# Side-chain replacements in a minibinder against a DUF2513 protein

The starting design is a 72-residue helical minibinder directed at a DUF2513 domain-containing protein from Bacillota, possibly a single domain of it. All structures and effects on binding described here are computed, and none is measured.

Target: MIDVFNTEFELLLRILLILNSSGIKKVSSDRIAAIDFITVYGKDFGVSDHNLHGDNDFRFSEFTCRRDLITKAIKTLVIDGLVKVTCLKTGFFYSISDTGRKYCSKFNNTYADAYSAIVENTLTYIDKTSDRYLANQINSYSIIALQG

Starting design: SVSEAELRRRLEKFEKALREGKSPEAIRKLMRSLGYPEAEVLAGEATADQMQIQREVRKERREEREEEDDDQ

Here is the predicted structure of the unmutated complex.
Amino acid sequence: MIDVFNTEFELLLRILLILNSSGIKKVSSDRIAAIDFITVYGKDFGVSDHNLHGDNDFRFSEFTCRRDLITKAIKTLVIDGLVKVTCLKTGFFYSISDTGRKYCSKFNNTYADAYSAIVENTLTYIDKTSDRYLANQINSYSIIALQG
Amino acid sequence: SVSEAELRRRLEKFEKALREGKSPEAIRKLMRSLGYPEAEVLAGEATADQMQIQREVRKERREEREEEDDDQ
């Protein structure tokens, strides 16, 4: 909630890492948000042995608040030339640029390594899952958690 | 426990230091002095590293664009 992980600056890093792991695939903003959420709370989804940011009772409030920040962070990355946007009939899709890949190859830090490793598991977990199905899964999970 | 007002003050100091271009090492020291847990310190340090690399690449792209305009 009021922590380092939910700043726009941290989202810039994590979105880059998500798209770098996605390769040439084009990914919607909703799917980026879902991948980040599942990765951060990977123990809850069976893609990691721990929740990367700890066990946060407010994680579903974080998901809701994070959507606006993700949209802003993606725009920043596109303006900076690190992320490409493709406009299709079904909406806007994003992929890493050559410059963005170069950025990611220069990272040498523990957090980025840990996050990326879990992202790889998340991408496998959600493989062949549509954006609509994935959004429904997260929404259902959030509703159950709010009910207690 | 730490109040919401104190958490906001810590975050403002962290974000200001990032905007000022502080090094990853300076960010690590600042965050530890503010009392952040190690998990948040590692994330903040990684962000400082990414921002440092981003600034270098932006300089390279600007110089290339200005040179291209002269040649055309």
């Amino acid at each position: 909630m009021i922590d380092v992980f939910n700043t726009e600056f941290e989202l810039l890093l994590r979105i880059l890492l998500i798209l770098n792991s996605s390769g040439i695939k084009k990914v919607s903003s909703d799917r980026i948000a879902a991948i980040d959420f599942i990765t951060v709370y990977g123990k809850d989804f069976g893609v990691s042995d721990h929740n990367l940011h700890g066990d946060n009772d407010f994680r579903f409030s974080e998901f809701t608040c994070r959507r606006d920040l993700i949209t802003k962070a993606i725009k920043t990355l596109v303006i900076d030339g690190l992320v490409k946007v493709t406009c299709l009939k079904t909406g806007f899709f994003y992929s890493i640029s050559d410059t963005g890949r170069k950025y990611c190859s220069k990272f040498n830090n523990t957090y980025a390594d840990a996050y990326s490793a879990i992202v790889e598991n998340t991408l496998t977990y959600i493989d062949k899952t549509s954006d609509r199905y994935l959004a429904n899964q997260i929404n259902s999970y959030s509703i159950i958690a709010l009910q207690g | 426990s730490v109040s919401e007002a104190e958490l906001r003050r810590r975050l403002e100091k962290f974000e200001k230091a990032l905007r000022e271009g502080k090094s990853p090492e300076a960010i690590r020291k600042l965050m530890r002095s503010l009392g952040y847990p190690e998990a948040e310190v590692l994330a903040g340090e990684a962000t400082a590293d990414q921002m440092q690399i981003q600034r270098e690449v932006r300089k390279e792209r600007r110089e290339e664009r200005e040179e291209e305009d002269d040649d055309q």

The binder's first helix lies against target Ile2, Val4, Thr7 and Phe9. Its third helix runs from target Val4 and Phe5, past Tyr111, Leu13 and Phe107, to Tyr103 and Asp80, while the second contributes Met31 beside target Val4. Every replacement is made in the binder, and each trial is compared with the working design, the best obtained up to that point.

## 1. Asp49Gln/Gln54Leu

Asp49Gln/Gln54Leu, in the third helix, is expected to enhance affinity. Asp49 only grazes the target loop from Phe107 to Asn109, whereas the longer, neutral glutamine rests against Phe107 and Asn108 and hydrogen-bonds to the Asn108 backbone and to Asn109. Leu54 gives up glutamine's hydrogen bond to target Asp80 but lies against both that residue and Tyr103. Better reach at 49 and added nonpolar surface at 54 may each contribute, and both are carried forward.

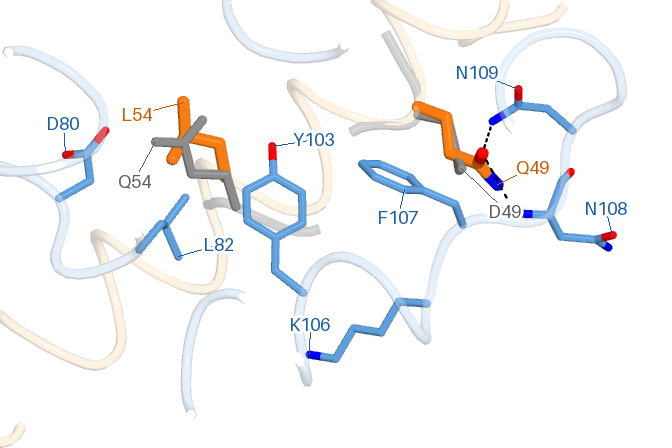
Asp49Gln/Gln54Leu beside target Asp80, Tyr103 and Phe107 to Asn109, with old side chains in gray, new ones in orange and target residues in blue. These views use one predicted model apiece and draw its polar contacts as dashes; the text counts only contacts that most of the models share.

## 2. Leu11Phe/Ala43Gln/Leu54Ala

Leu11Phe/Ala43Gln/Leu54Ala is predicted to destabilize the complex severely. Beforehand, binder Leu11 meets target Val4 and Thr7, Ala43 sits against target Phe5 and Tyr111, and Leu54 covers target Asp80 and Tyr103. The variant cannot be placed reliably, so crowding at 11 and 43 and lost surface at 54 remain conjectures.

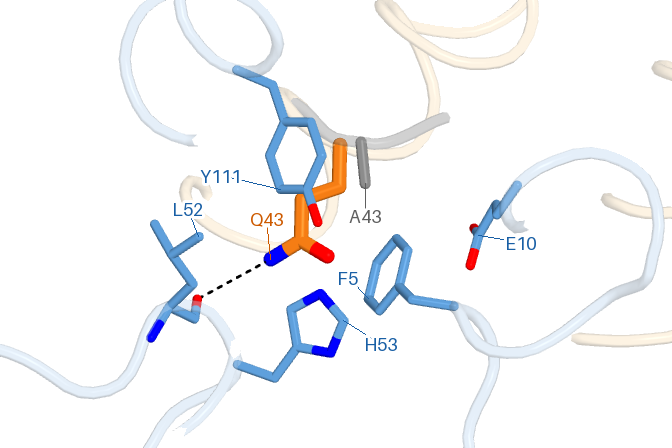
Ala43Gln with target Phe5, Glu10 and Tyr111.

## 3. Gln49Asp/Met51Ala/Val57Glu

With Gln49Asp/Met51Ala/Val57Glu, affinity is expected to fall. Aspartate keeps the hydrogen bond to target Asn109 but loses Phe107 and Asn108, and alanine no longer reaches target Phe9 as Met51 does. Glu57 forms salt bridges with target Lys102 and Lys106, which apparently fail to compensate for the losses along the third helix.

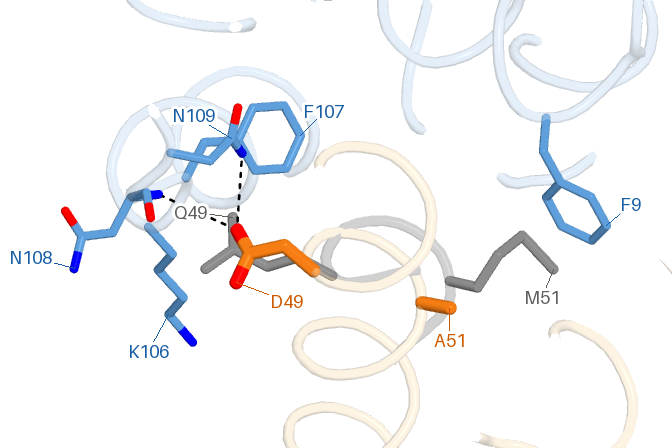
Gln49Asp and Met51Ala with target Phe9 and Phe107 to Asn109.

## 4. Val41Ile

Val41Ile leaves predicted affinity essentially unchanged. Neither side chain at this third-helix position makes lasting contact with the target, so the extra methylene has little to act on. The working design keeps valine.

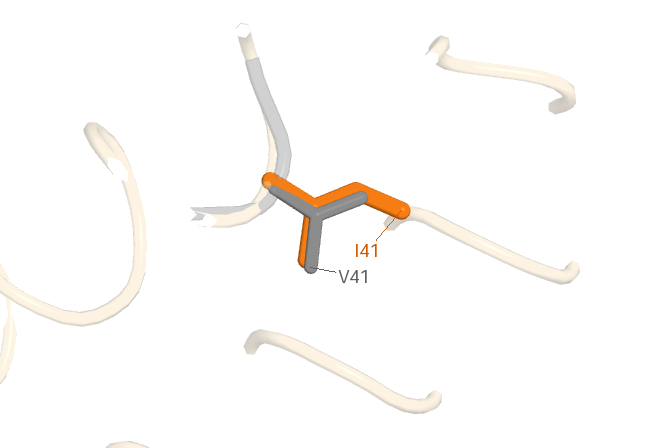
Val41Ile, with no target residue close enough to be drawn.

## 5. Glu4Phe

Glu4Phe is predicted neither to stabilize nor to destabilize the complex appreciably. Both side chains touch target Ile2 from the start of the first helix. An aromatic ring might seem the better partner for isoleucine, but binder Arg8 loses its own contact with Ile2, and small gains elsewhere bring no net benefit. Glutamate stays.

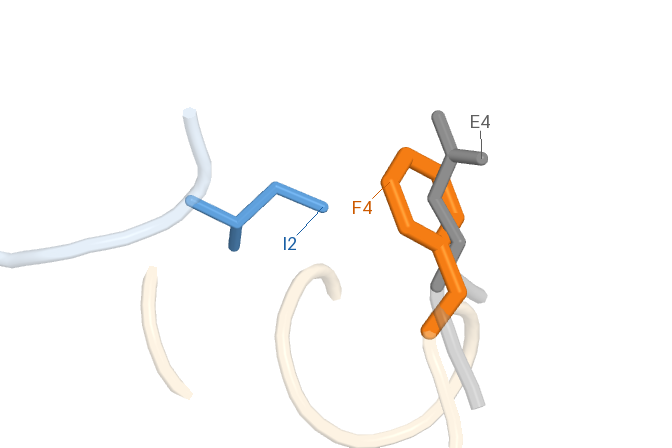
Glu4Phe with target Ile2.

## 6. Glu4Asn/Glu15Lys/Ala43Phe

The combination Glu4Asn/Glu15Lys/Ala43Phe is expected to reduce affinity. Asn4 still meets target Ile2, and Lys15 touches target Thr7 as well as Phe9. Phe43 adds target Val4 and Glu10 to alanine's contacts, but binder Glu40 loses its hydrogen bond to the target Val4 backbone. The ring may push the third helix out of position, although its effect is not isolated.

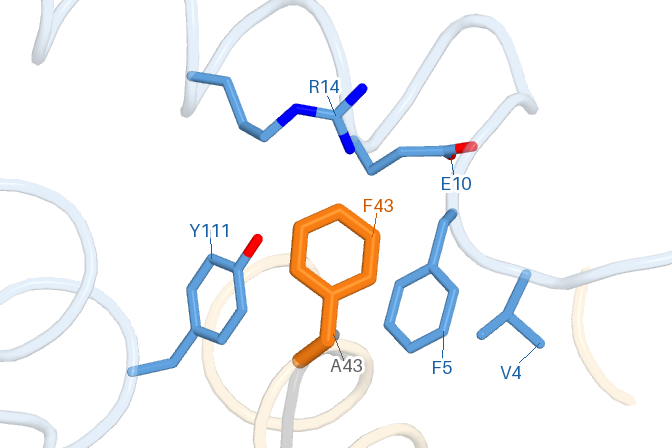
Ala43Phe with target Val4, Phe5, Glu10 and Tyr111.

## 7. Glu4Pro/Arg8Gly/Val57Phe

A less stable complex is predicted for Glu4Pro/Arg8Gly/Val57Phe. Phe57 lies against target Asp80, Leu82 and Thr99, which valine only skims. The first helix, however, largely releases target Ile2, and the bond from binder Glu40 to the target Val4 backbone disappears. Proline and glycine remove side-chain reach and can weaken a helix, which may outweigh any benefit from the ring.

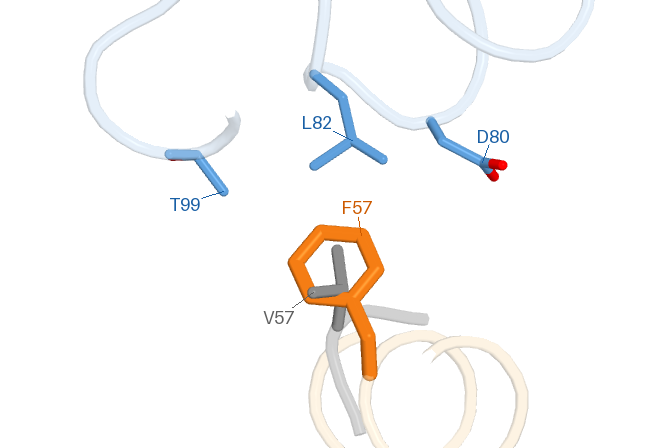
Val57Phe with target Asp80, Leu82 and Thr99.

## 8. Ala46Ser/Gln49Met/Leu54Ser

Ala46Ser/Gln49Met/Leu54Ser is expected to lower affinity. Ser46 hydrogen-bonds to target Asn109 but lacks alanine's contact with Tyr111. Methionine cannot reproduce the bonds that the Gln49 amide makes with the target loop, and the short Ser54 loses target Tyr103 and scarcely reaches Asp80. The third helix seems to give up more than it gains.

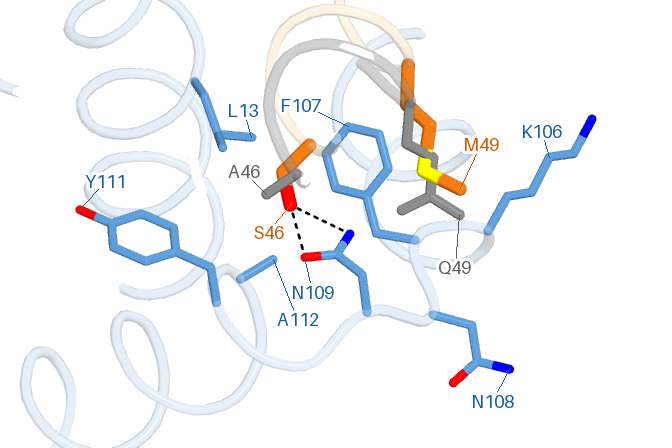
Ala46Ser and Gln49Met with target Phe107 to Asn109 and Tyr111.

## 9. Phe14Gln/Gln49Leu/Ile53Phe

Strong destabilization of the complex is predicted for Phe14Gln/Gln49Leu/Ile53Phe. In the working design, Phe14 covers target Val4, Gln49 bonds to the target loop, and Ile53 fits against target Tyr103, Lys106 and Phe107. The replacements respectively add polarity, remove an amide and add bulk, but no dependable bound structure emerges to show which matters.

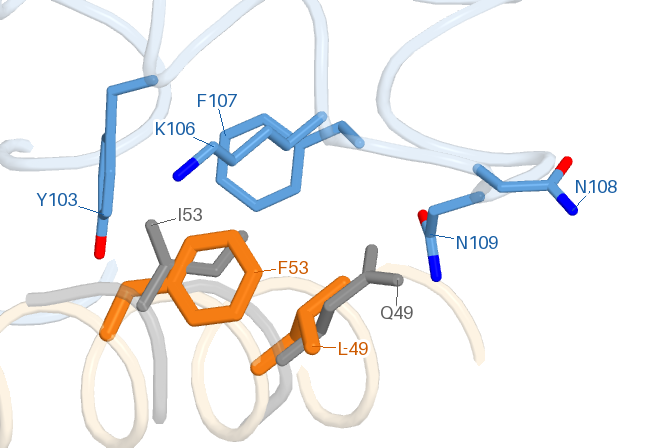
Gln49Leu and Ile53Phe with target Tyr103 and Lys106 to Asn109.

## 10. Leu7Glu/Leu11Tyr/Leu54Phe

Leu7Glu/Leu11Tyr/Leu54Phe is expected to reduce affinity sharply. It puts a charge where Leu7 touches target Ile2, and rings where Leu11 meets target Val4 and Leu54 meets target Tyr103. The variant's position on the target is uncertain. As in trial 2, an aromatic residue at 11 accompanies a large loss, but so does a change at 54.

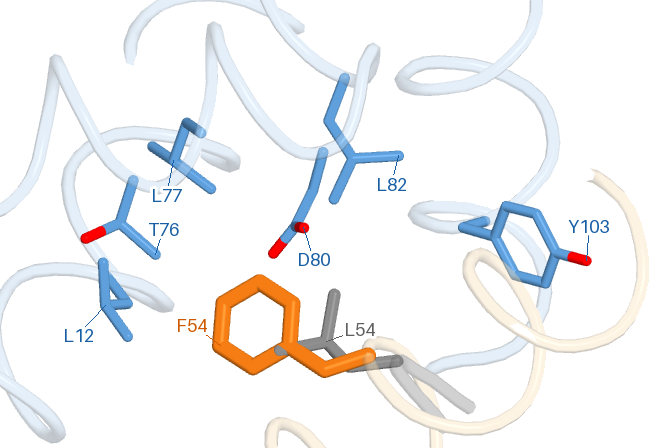
Leu54Phe with target Asp80, Leu82 and Tyr103.

## 11. Glu4Met/Leu54Val/Arg58Leu

For Glu4Met/Leu54Val/Arg58Leu, the prediction is a greatly destabilized complex. Leucine cannot maintain the salt bridge between binder Arg58 and target Asp80, and valine shortens the neighbouring side chain at 54. Since position 4 tolerates phenylalanine, these third-helix changes are the likelier causes, though there is no trustworthy bound model to confirm it.

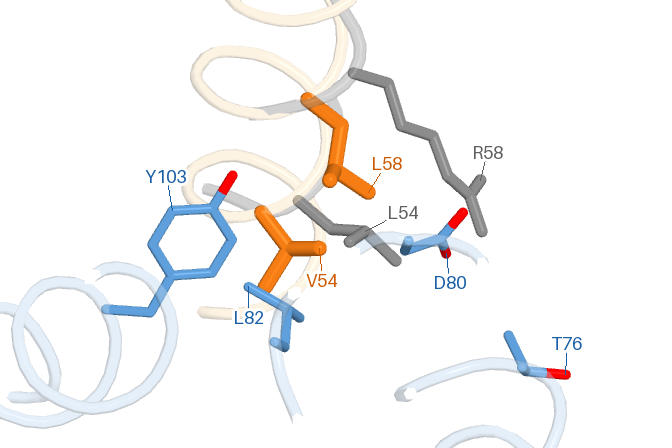
Leu54Val and Arg58Leu with target Asp80, Leu82 and Tyr103.

## 12. Thr47Ala/Gln50Asn/Gln72Asp

Thr47Ala/Gln50Asn/Gln72Asp is predicted to stabilize the complex. Ala47 keeps contact with target Phe9 but loses threonine's hydrogen bond to Glu10. Asn50 retains target Leu13 and Phe107 while giving up Leu12, Tyr103 and glutamine's hydrogen bonds. Position 72, at the binder's C-terminus, stays clear of the interface.

Meanwhile binder Leu11, Glu15 and Arg19 gain contacts with target Ile2, Thr7 and Phe9, respectively. Smaller side chains in the third helix may let the whole binder seat better. All three replacements enter the working design.

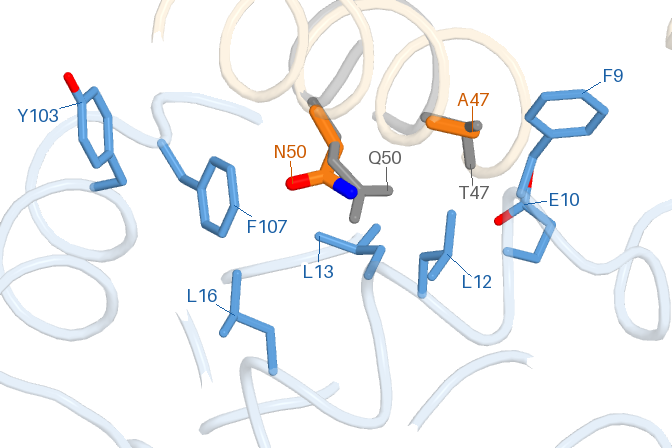
Thr47Ala and Gln50Asn with target Phe9, Glu10, Leu13 and Phe107.

## 13. Leu18His/Glu60Asp

A large drop in affinity is expected from Leu18His/Glu60Asp. Histidine still touches target Phe9 but is more polar than leucine, and the shorter Asp60 loses glutamate's hydrogen bond to target Tyr103. Binder Leu11 and Arg19 also lose contacts, as does Glu40 with the target Val4 backbone, suggesting a disturbance across the interface.

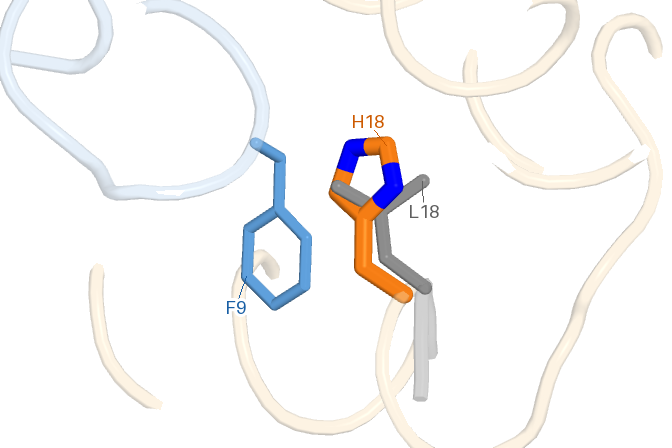
Leu18His with target Phe9.

## 14. Leu18Glu

Leu18Glu alone is predicted to destabilize the complex severely, leaving no well-defined binding mode. Leucine at this first-helix position lies against target Phe9. A carboxylate there would probably have to shed water without finding a compensating partner, a reading compatible with the result for the histidine-containing variant.

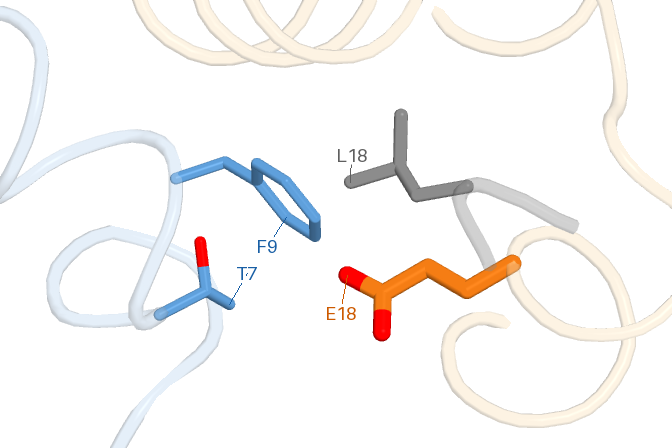
Leu18Glu with target Thr7 and Phe9.

## 15. Val57Thr

Val57Thr is expected to enhance affinity. In the current working design, valine touches target Leu82 and Tyr103, while the similarly sized threonine keeps only Tyr103. Binder Asn50 gains hydrogen bonds to target Tyr103, and Gln49 recovers its contact with target Asn108. Because threonine makes no new bond to the target itself, the benefit probably comes from a subtle repositioning of the third helix. It is carried forward.

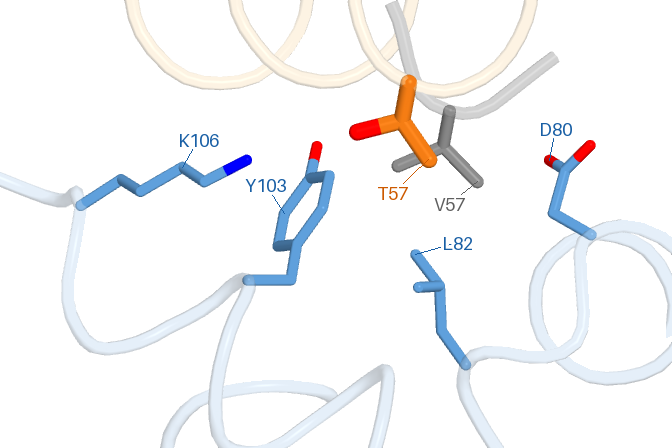
Val57Thr with target Leu82 and Tyr103.

## 16. Phe14Glu/Leu18Ile/Leu54Gln

Phe14Glu/Leu18Ile/Leu54Gln is expected to reduce affinity greatly. Glu14 loses phenylalanine's contact with target Val4 and, together with binder Glu40, comes close to the like-charged target Glu10. Ile18 still touches target Phe9, and Gln54 keeps target Tyr103 but loses Asp80. Binder Met31 also leaves target Val4, so repulsion and a disrupted hydrophobic cluster are plausible causes.

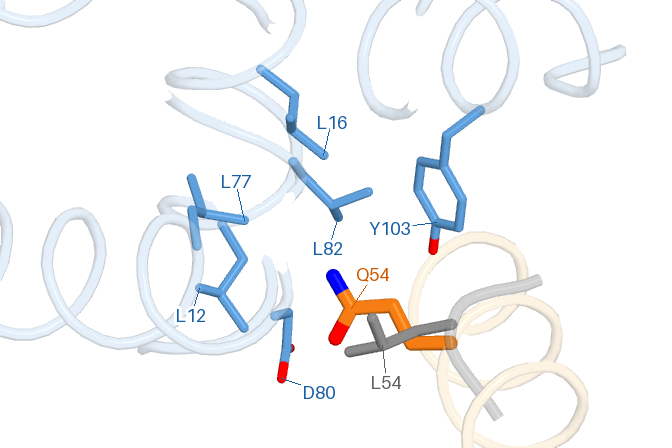
Leu54Gln with target Asp80, Leu82 and Tyr103.

## 17. Ala47Val/Asn50Gln

The pair Ala47Val/Asn50Gln is predicted to destabilize the complex substantially. Val47 adds contact with target Glu10, and Gln50 trades asparagine's side-chain bond to target Tyr103 for bonds to the backbone of Phe9 and Leu13. Yet binder Glu15 and Arg19 lose the contacts acquired in trial 12. Together, these trials suggest that bulk at 47 and 50 hinders seating, without separating the two positions.

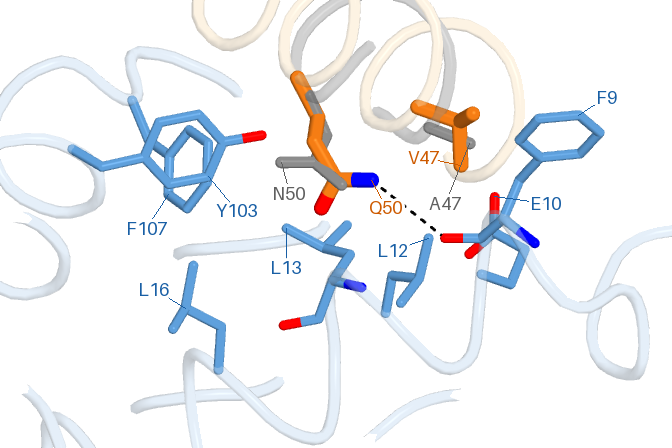
Ala47Val and Asn50Gln with target Phe9, Glu10, Leu13 and Tyr103.

## 18. Lys29Ala

No appreciable change in affinity is expected from Lys29Ala. This second-helix position does not engage the target with either side chain, and lysine is retained.

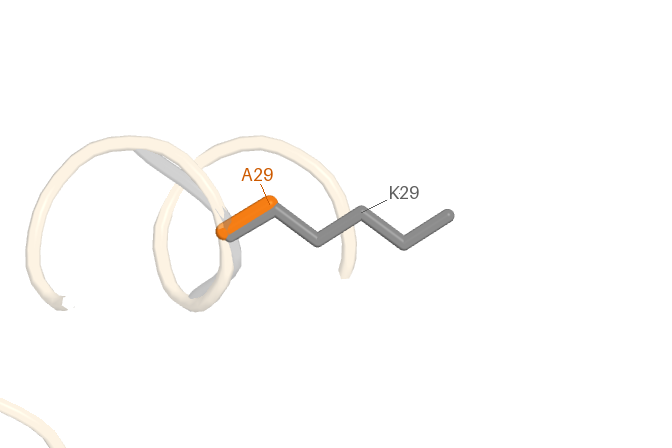
Lys29Ala, with no target residue near enough to be drawn.

## The final design and what the target favors

The best design is that of trial 15, carrying Thr47Ala/Asp49Gln/Gln50Asn/Gln54Leu/Val57Thr/Gln72Asp. Its interface is modelled with confidence, and it is expected to have much higher affinity than the starting design.

Final design: SVSEAELRRRLEKFEKALREGKSPEAIRKLMRSLGYPEAEVLAGEAAAQNMQILRETRKERREEREEEDDDD

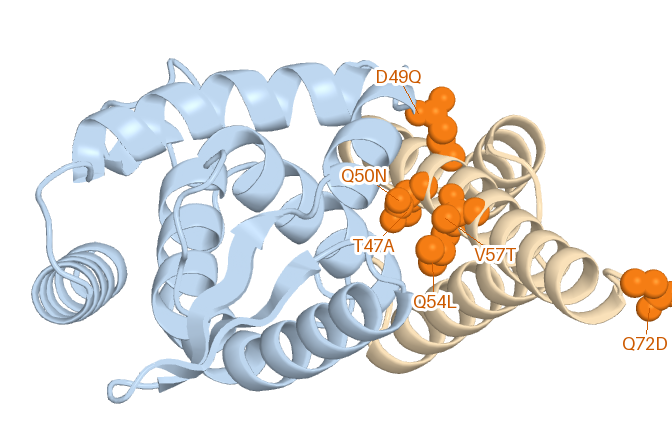
The final complex, with the target in pale blue, the binder in pale orange and side chains that differ from the start as orange spheres.

The predictions favor hydrophobic cover for target Ile2, Val4 and Phe9, supplied by binder Leu7, Leu11, Phe14, Leu18, Met31 and Met51, with Glu40 bonded to the target Val4 backbone. In the middle of the third helix they favor compact residues: alanine at 43, 46 and 47, and asparagine at 50. Further along, the preferred arrangement has Gln49 bonding to target Asn108 and Asn109, Ile53, Leu54 and Thr57 against target Tyr103, and Arg58 paired with target Asp80.

The clearest thing to avoid is a negative charge at binder position 18. Polar residues at 14, rings at 11, added bulk at 43, 47 and 50, and departures from Gln49 or Leu54 also appear unfavorable, although these are tested only in combination. The single replacements at 4, 29 and 41 make little predicted difference. Overall, the predictions favor side chains that let the first and third helices sit on the target together, even at the cost of a local contact.